The target was a carboxylate–amine ligase, with this sequence: MKYKLFRSPGDLDKAVRKHELVAVETGKNIDDVADALIRAVRDDLAEMPEYAHCETAAYAPEPVQEHRRVRRYQYEMMGVVYPQYAEKNILIDYGVIEEAE

The starting binder was a nanobody, numbered here sequentially along its chain: EVQLVESGGGLVQAGGSLRLSCAASGRTSSIIQYGWFRQAPGKERTFVARILVLSGFTYYADSVKGRFTISRDNAKNTVYLQMNSLKPEDTAIYYCAAHDLRDRSGEYNYWGQGTQVTVSS

Here is the predicted structure of the unmutated complex.
């Protein structure tokens, strides 16, 4: 199975930005590639210059939830940025497409 | 459906110490950080400290840095605030707060009822 990781638009209804391919991982199933996808999200956050001095986290892939049905993604992931001087965290959505090889 | 309950507040003399506890219960598996806030009489609620669940990284307000320590016991779902070298200006109601990842606003969406800390001179 091929797993394509995309940075999903933060506001799909407003279409503020295009989603971008961040990484491609190959494995038997989602659990097989989960750690690699987590690292890819963290690397993507680390490349964002506006957050260069912030702590960040990446959370494991989860099946797309009912209220967030985006037809093309089979899994969703979350990147979180923790600004040092702000109480509000920044959440960055990612989508994962599962494809047969 | 997360409940946060603070305890450990009370009256203490300046220079003294207190340890606050925040017991988290309910659906806590998606909480990504905990924080302590305080509100003095007639003032706005202000940030004190926070801890990130995944990394354990901590942040402090400048006014408490070096005196207060936030920590977490993963097994007990309990967050602590160790307060040392207390000053009268630390007198406030202290609130525990949590951010659930499912709340996409990025804000703290669960709050405790608060515990009173009074520091006498």
């Amino acid at each position: 199975m091929k797993y394509k990781l995309f940075r999903s638009p933060g506001d799909l209804d407003k279409a503020v930005r295009k989603h971008e391919l961040v990484a491609v991982e190959t494995g038997k199933n989602i659990d097989d590639v989960a750690d690699a996808l987590i690292r890819a999200v963290r690397d993507d956050l680390a490349e964002m210059p506006e957050y260069a001095h912030c702590e960040t986290a990446a959370y494991a892939p989860e099946p797309v939830q009912e209220h967030r049905r985006v037809r093309r993604y089979q899994y969703e992931m979350m990147g979180v940025v923790y600004p040092q001087y702000a109480e509000k965290n920044i959440l960055i959505d990612y989508g994962v497409i599962e494809e047969a090889e | 459906e997360v409940q946060l309950v603070e305890s450990g507040g009370g009256l203490v003399q300046a220079g003294g110490s207190l340890r606050l506890s925040c017991a988290a219960s309910g659906r806590t598996s998606s909480i990504i950080q905990y924080g302590w806030f305080r509100q003095a009489p007639g003032k706005e609620r202000t940030f004190v400290a926070r801890i990130l669940v995944l990394s354990g990284f901590t942040y402090y307000a400048d006014s408490v840095k070096g005196r207060f320590t936030i920590s977490r016991d993963n097994a007990k779902n309990t967050v602590y605030l160790q307060m040392n070298s207390l000053k009268p200006e630390d007198t406030a109601i202290y609130y525990c707060a949590a951010h659930d990842l499912r709340d996409r606003s990025g804000e703290y969406n669960y709050w405790g009822q608060g515990t009173q800390v009074t520091v006498s001179s």

All the structures and binding effects described here were predicted by computer, not measured.

## Variant 1: L101V

The binder's L101, in CDR3, rested against Y59 and M78 on the target's strands. Shortening it to valine had a strongly negative predicted effect, and the nanobody could no longer be placed on the target with confidence. Valine is just as nonpolar but branches closer to the backbone, so it probably lacked the reach to cover this hydrophobic patch.

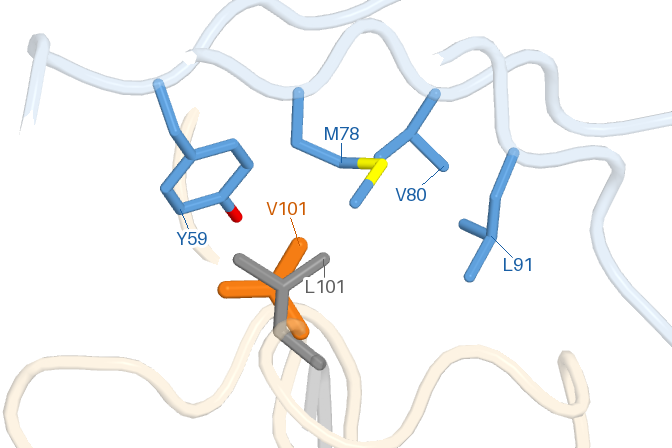
L101V with target Y59, M78, V80 and L91, showing the old side chain in gray, the new one in orange and target residues in blue. Throughout, dashed lines are the polar contacts of just the one model drawn; only those that persist from model to model count as bonds in the text.

## Variant 2: F57L

In CDR2, F57 lay against the target's E55. Its replacement by leucine underperformed in silico and left the binding geometry uncertain. Leucine may have fitted less well against the glutamate's side chain, though the contacts offered no firm explanation.

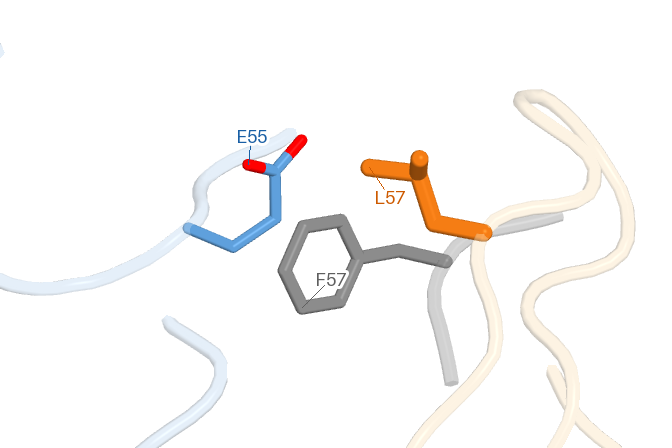
F57L beside the target's E55.

## Variant 3: D103N

D103, in CDR3, only grazed the target's L91. Changing it to asparagine was predicted to boost binding, and D103N was carried forward in the new incumbent.

The contact remained just as faint, so packing did not account for the gain. Charge might: the mutation removed a negative charge next to the binder's R104, which paired with the target's acidic E76 and D93 in the starting design.

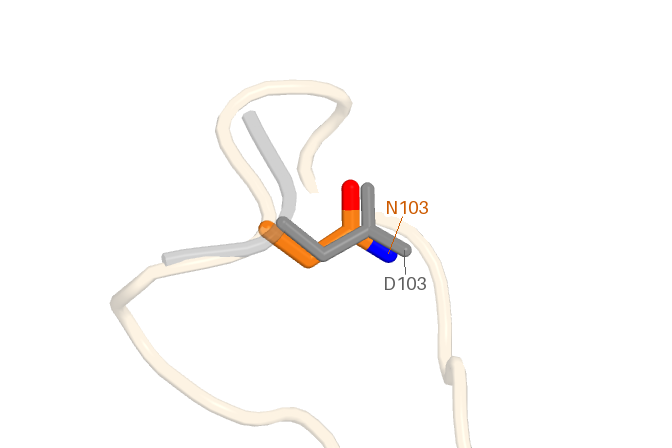
D103N, with no target residue near enough to be drawn.

## Variant 4: I32G

The CDR1 residue I32 nestled against the target's Y59, V80 and Y82. With glycine in its place, the design scored far below the incumbent and had no reliable binding mode. Deleting the side chain presumably left this nonpolar surface uncovered, and may also have loosened the loop.

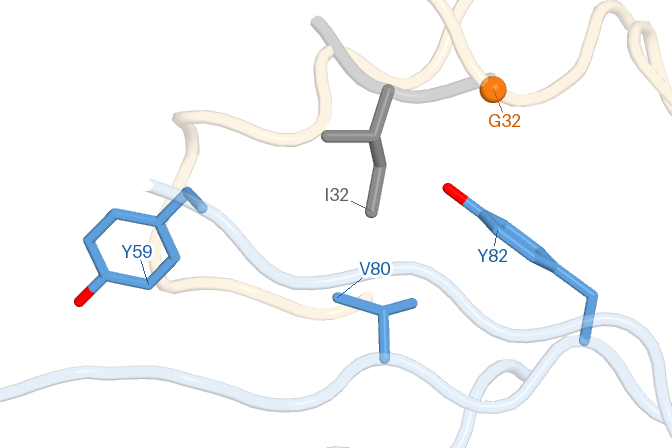
I32G with the target's Y59, V80 and Y82.

## Variant 5: I32W and R50H

This variant put tryptophan at position 32, facing the same patch, and histidine in place of CDR2's R50. The arginine had hydrogen-bonded to the target's N89 and to the backbone of its P83.

The pair was greatly inferior by the score, with no dependable placement on the target. Tryptophan may have been too bulky, or histidine too short to reach the loop, but the two effects could not be separated.

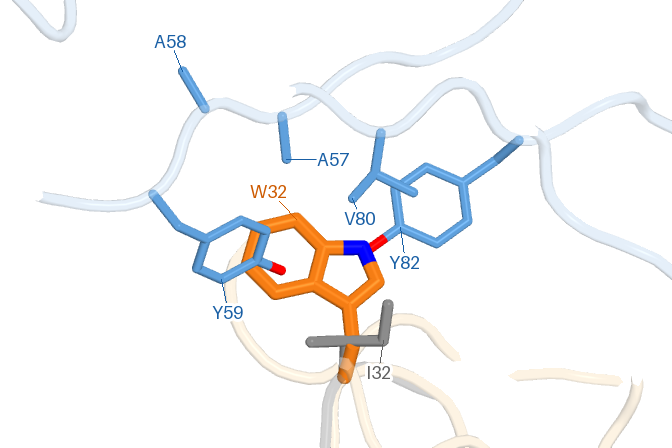
I32W, overlaid on the earlier design's pose, with target A57, A58, Y59, V80 and Y82.

## Variant 6: R50E

Here R50 changed alone, with glutamate replacing the side chain that bonded to target P83 and N89. The mutation was predicted to diminish binding severely, and no convincing complex emerged. A backbone carbonyl needs a hydrogen-bond donor. Arginine supplies one on a long tether, whereas charged glutamate can only accept, which probably contributed to the loss.

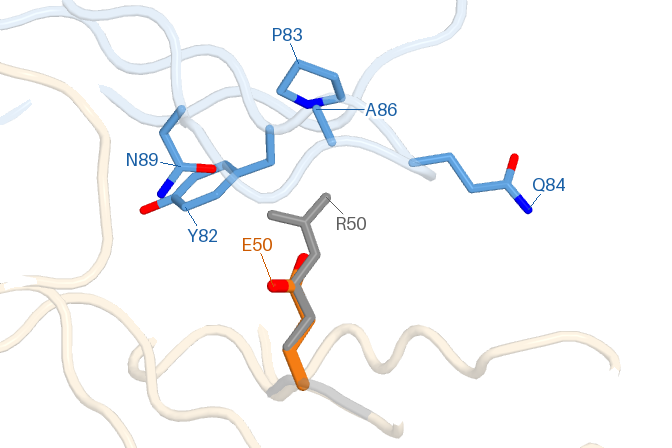
R50E, overlaid on the earlier design's pose, with target Y82, P83, Q84, A86 and N89.

## Variant 7: L54I

In the incumbent, CDR2's L54 merely brushed the target's A57 and Y59. Its isomer isoleucine scored below it. The new side chain did settle against target Y59, so the contacts did not explain the decline, and closer nonpolar packing here was evidently no guarantee of improvement.

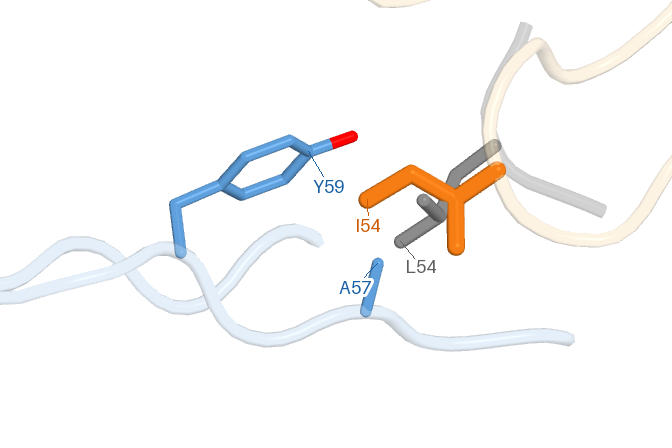
L54I near the target's A57 and Y59.

## Variant 8: L52F

Also in CDR2, L52 sat against the target's E55 and Y82. Enlarging it to phenylalanine underperformed badly in silico, and the position of the nanobody became uncertain. A rigid ring may have been more than the space between those residues could hold.

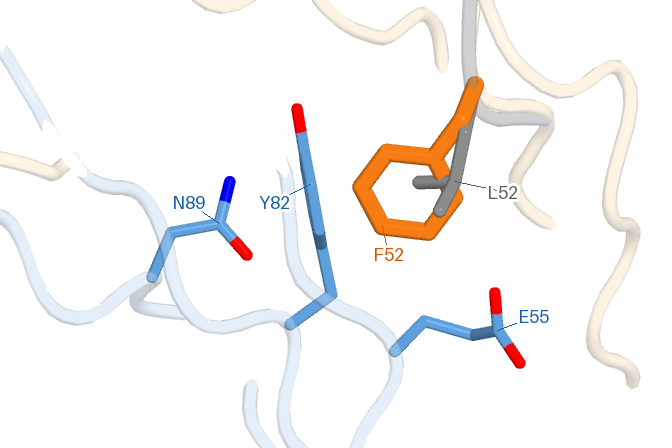
L52F, overlaid on the earlier design's pose, with target E55, Y82 and N89.

## Variant 9: I31T and Q33N

Two CDR1 residues changed together. I31, which had no lasting contact with the target, became threonine, while Q33, which leaned on target Y82, became asparagine.

The predicted effect was sharply negative, and no trustworthy bound arrangement was found. The shorter asparagine might have fallen short of Y82, or I31 might have been supporting the loop's shape. Neither mutation was tested alone.

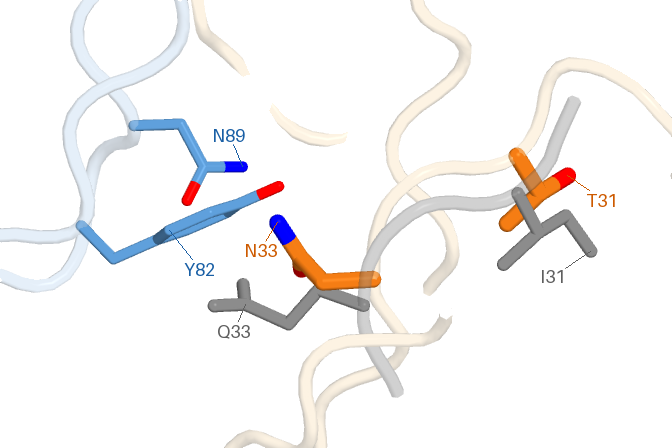
Q33N and I31T with the target's Y82 and N89.

## Variant 10: G106L

G106, in CDR3, formed a backbone-to-backbone hydrogen bond with the target's N89. Leucine at this position scored far below the incumbent and gave no well-defined complex. Glycine lets main chains approach closely and adopts angles that other residues disfavor, so adding a side chain probably interfered with the pairing.

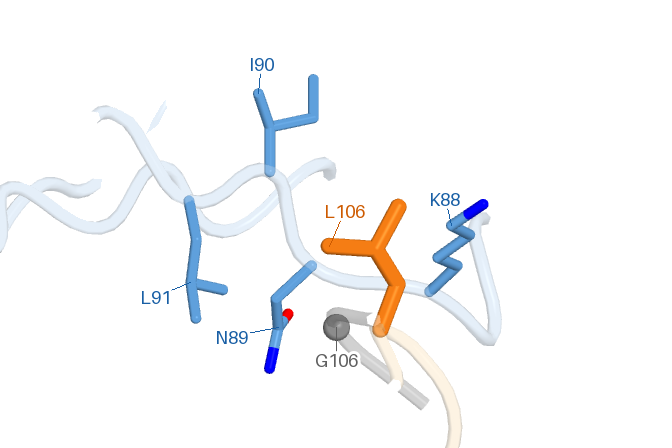
G106L, overlaid on the earlier design's pose, with target K88, N89, I90 and L91.

## Variant 11: L54Q

Glutamine was next to replace L54, with its light touch on target A57 and Y59. This variant outperformed the incumbent in silico and took its place, adding L54Q to D103N.

Q54 made a hydrogen bond to the backbone of the target's A58. An accessible backbone group on a strand suits a flexible amide, and neither leucine nor isoleucine can bond to it through the side chain. That likely explained the advantage.

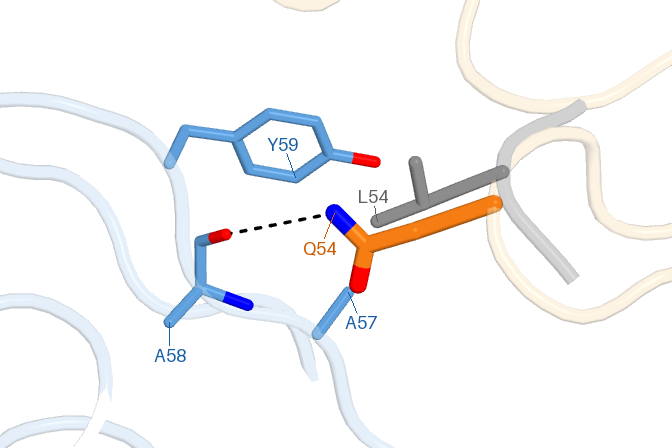
L54Q with the target's A57, A58 and Y59.

## Variant 12: S30R and Q54L

S30, a CDR1 residue without a stable target contact, became arginine. At the same time, Q54 reverted from its bond with the target's A58 backbone to leucine. Together they were predicted to diminish binding.

R30 formed a salt bridge with target E62, and L54 lay against target Y59, but the backbone bond was gone. Given the previous variant, the reversion was a plausible cause. Whatever the salt bridge contributed, it did not put the pair ahead.

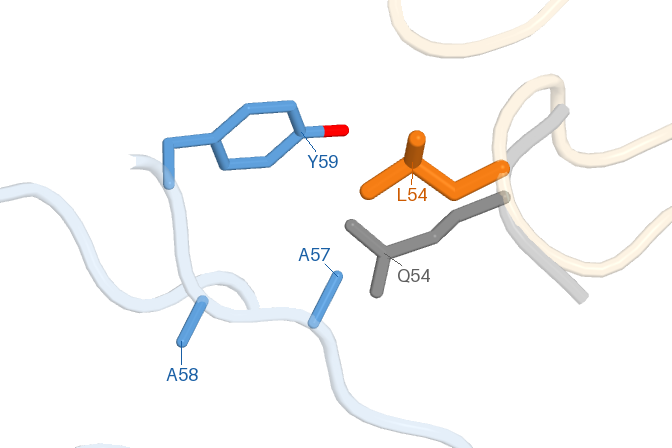
Q54L with the target's A57, A58 and Y59.

## Variant 13: Y59F

The binder had its own Y59, in CDR2, which hydrogen-bonded to the backbone of target Y82 and rested on target Q84. Removing its hydroxyl by mutation to phenylalanine was inferior by the score. The ring still met Q84 and now touched target E55 too, but it could not make the hydrogen bond, which was the likeliest source of the loss.

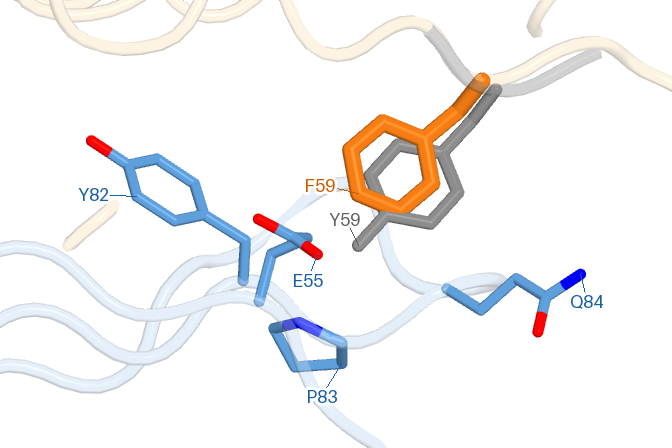
The binder's Y59F with target E55, Y82, P83 and Q84.

## Variant 14: R50I and L52I

Isoleucine replaced both R50, the partner of target P83 and N89, and L52, which lay against target E55 and Y82. The predicted effect was negative.

I52 kept leucine's contacts, while I50 lost the hydrogen bonds and only skimmed target A86. Elsewhere, the binder's Q33 picked up a bond to target N89, and its framework F47 met target Y85. The missing arginine bonds were the natural suspect, in line with R50E, although a cost from L52I could not be excluded.

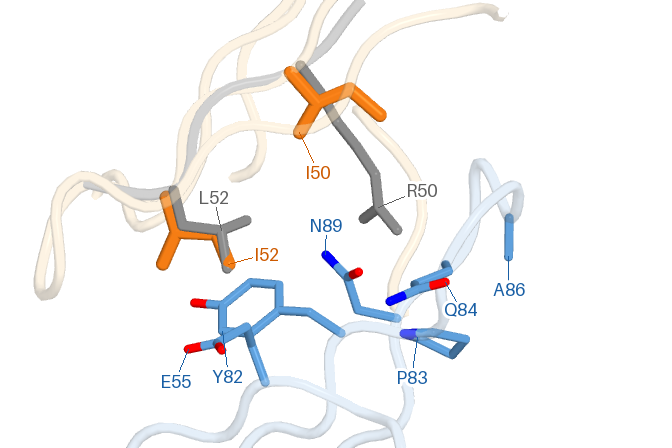
R50I and L52I with target E55, Y82, P83, Q84, A86 and N89.

## Variant 15: S30P and V53D

Neither S30 in CDR1 nor V53 in CDR2 touched the target consistently. They became proline and aspartate, respectively. The combination was superior by the score, and both mutations joined the incumbent.

Both new residues engaged the target's Y59, P30 by packing and D53 by a hydrogen bond. Nearby, the binder's Q54 settled onto target A57, and I32 traded its packing against target Y82 for a hydrogen bond made through its own backbone. The binder's Y59 lost its bond to the Y82 backbone.

Tyrosine offers a ring for proline to lie on and a hydroxyl for a carboxylate to pair with, so the two probably suited it well. How the credit divided between them was unknown.

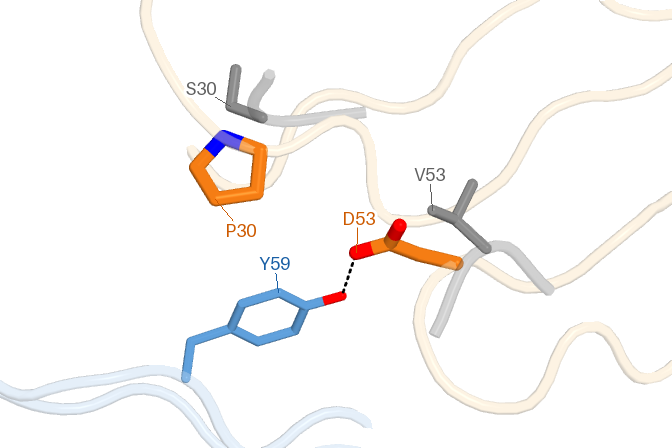
V53D and S30P around the target's Y59.

## Variant 16: L52G and R104Y

Glycine replaced L52, removing the side chain that met target E55 and Y82. In CDR3, tyrosine replaced R104, which lay on target M78 and formed a salt bridge with target D93. The variant scored far below the incumbent.

G52 retained only a trace of contact with Y82. Y104 packed against target R68 and M78 but could not form the salt bridge. The binder's D53 also lost its bond to target Y59, while Q33 gained one to target N89. The vacated space, the missing charge pair or both could have been responsible.

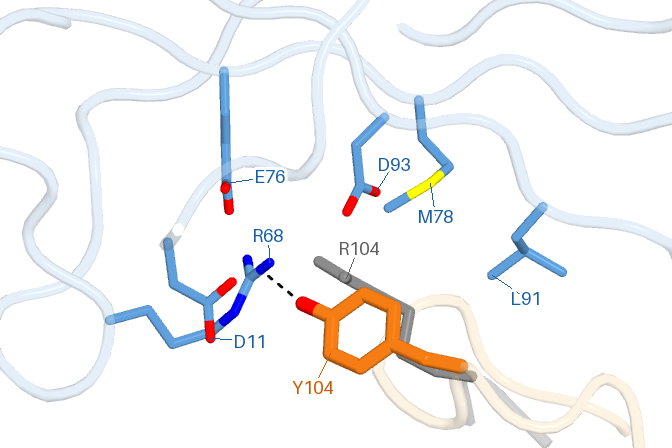
R104Y with target D11, R68, E76, M78, L91 and D93.

## Variant 17: I32F and F57Y

I32, which packed against target Y59 and V80 and bonded through its backbone to Y82, became phenylalanine. F57, on target E55, became tyrosine. This pair was predicted to diminish binding greatly.

Both positions kept their contacts, and F32 also reached target M78. The binder's Q33 bonded to target N89 and its F47 touched target E87, but L101 came away from target Y59. The larger ring at 32 may have crowded L101 on their shared patch, though F57Y could also have contributed.

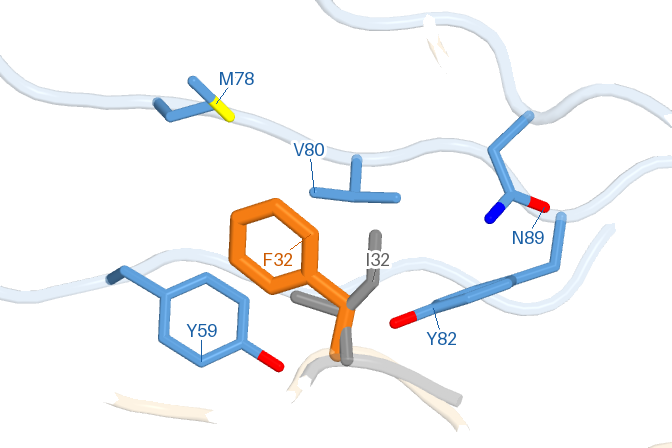
I32F with target Y59, M78, V80, Y82 and N89.

## Variant 18: F57I

F57, still lying against target E55, was changed alone to isoleucine. The design scored about level with the incumbent, which was retained. I57 kept the E55 contact, suggesting that an aromatic ring was not essential. The contacts did not reveal why isoleucine was tolerated when leucine, in an earlier background, was not.

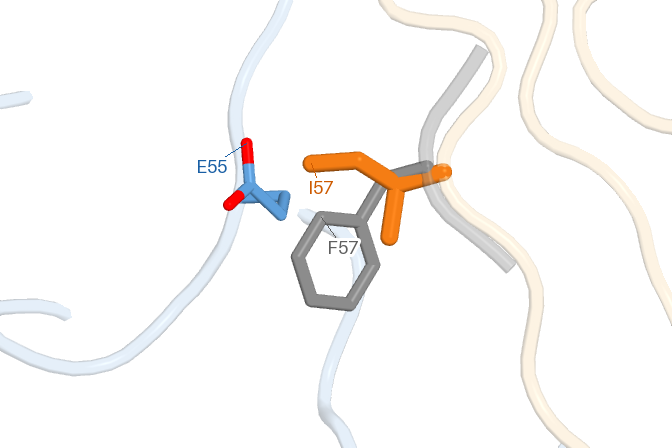
F57I beside the target's E55.

## The resulting design

The best design overall was variant 15, carrying S30P, V53D, L54Q and D103N. It scored far above the starting nanobody, and its interface was predicted with confidence.

Its sequence was: EVQLVESGGGLVQAGGSLRLSCAASGRTSPIIQYGWFRQAPGKERTFVARILDQSGFTYYADSVKGRFTISRDNAKNTVYLQMNSLKPEDTAIYYCAAHDLRNRSGEYNYWGQGTQVTVSS

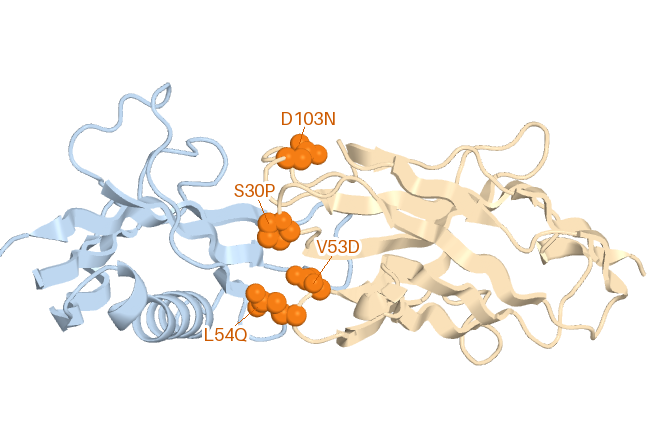
The final complex, with the target in pale blue, the binder in pale orange and the side chains that differ from the start as orange spheres.

## What this target wants from a binder

The predictions favored medium-sized nonpolar side chains over the target's Y59, M78 and V80, supplied by the binder's I32 and L101. Shrinking either was costly, and both variants with an aromatic residue at 32 fared poorly, though each carried a second mutation. Against target E55 and Y82, leucine was preferred at binder position 52, while position 57 accepted phenylalanine or isoleucine against E55.

Around this core, the predictions favored well-placed polar groups. The binder's R50 reached the backbone of target P83, Q54 reached that of A58, and G106 paired its main chain with N89. P30 and D53 worked as a pair on target Y59. CDR3 also provided H99 against target N89 and salt bridges from R104 to target D93 and from E107 to target K88, although none of these three was mutated alone. Neutral asparagine was preferred to aspartate at 103, and tyrosine to phenylalanine at binder position 59, even though its hydrogen bond was absent from the final model.

The changes to avoid, by these predictions, were leucine in place of G106, phenylalanine at 52, an acid at 50, and trading a hydrogen-bonding side chain for a purely nonpolar one. New contacts alone were a poor guide, since several variants gained them and still scored below the incumbent.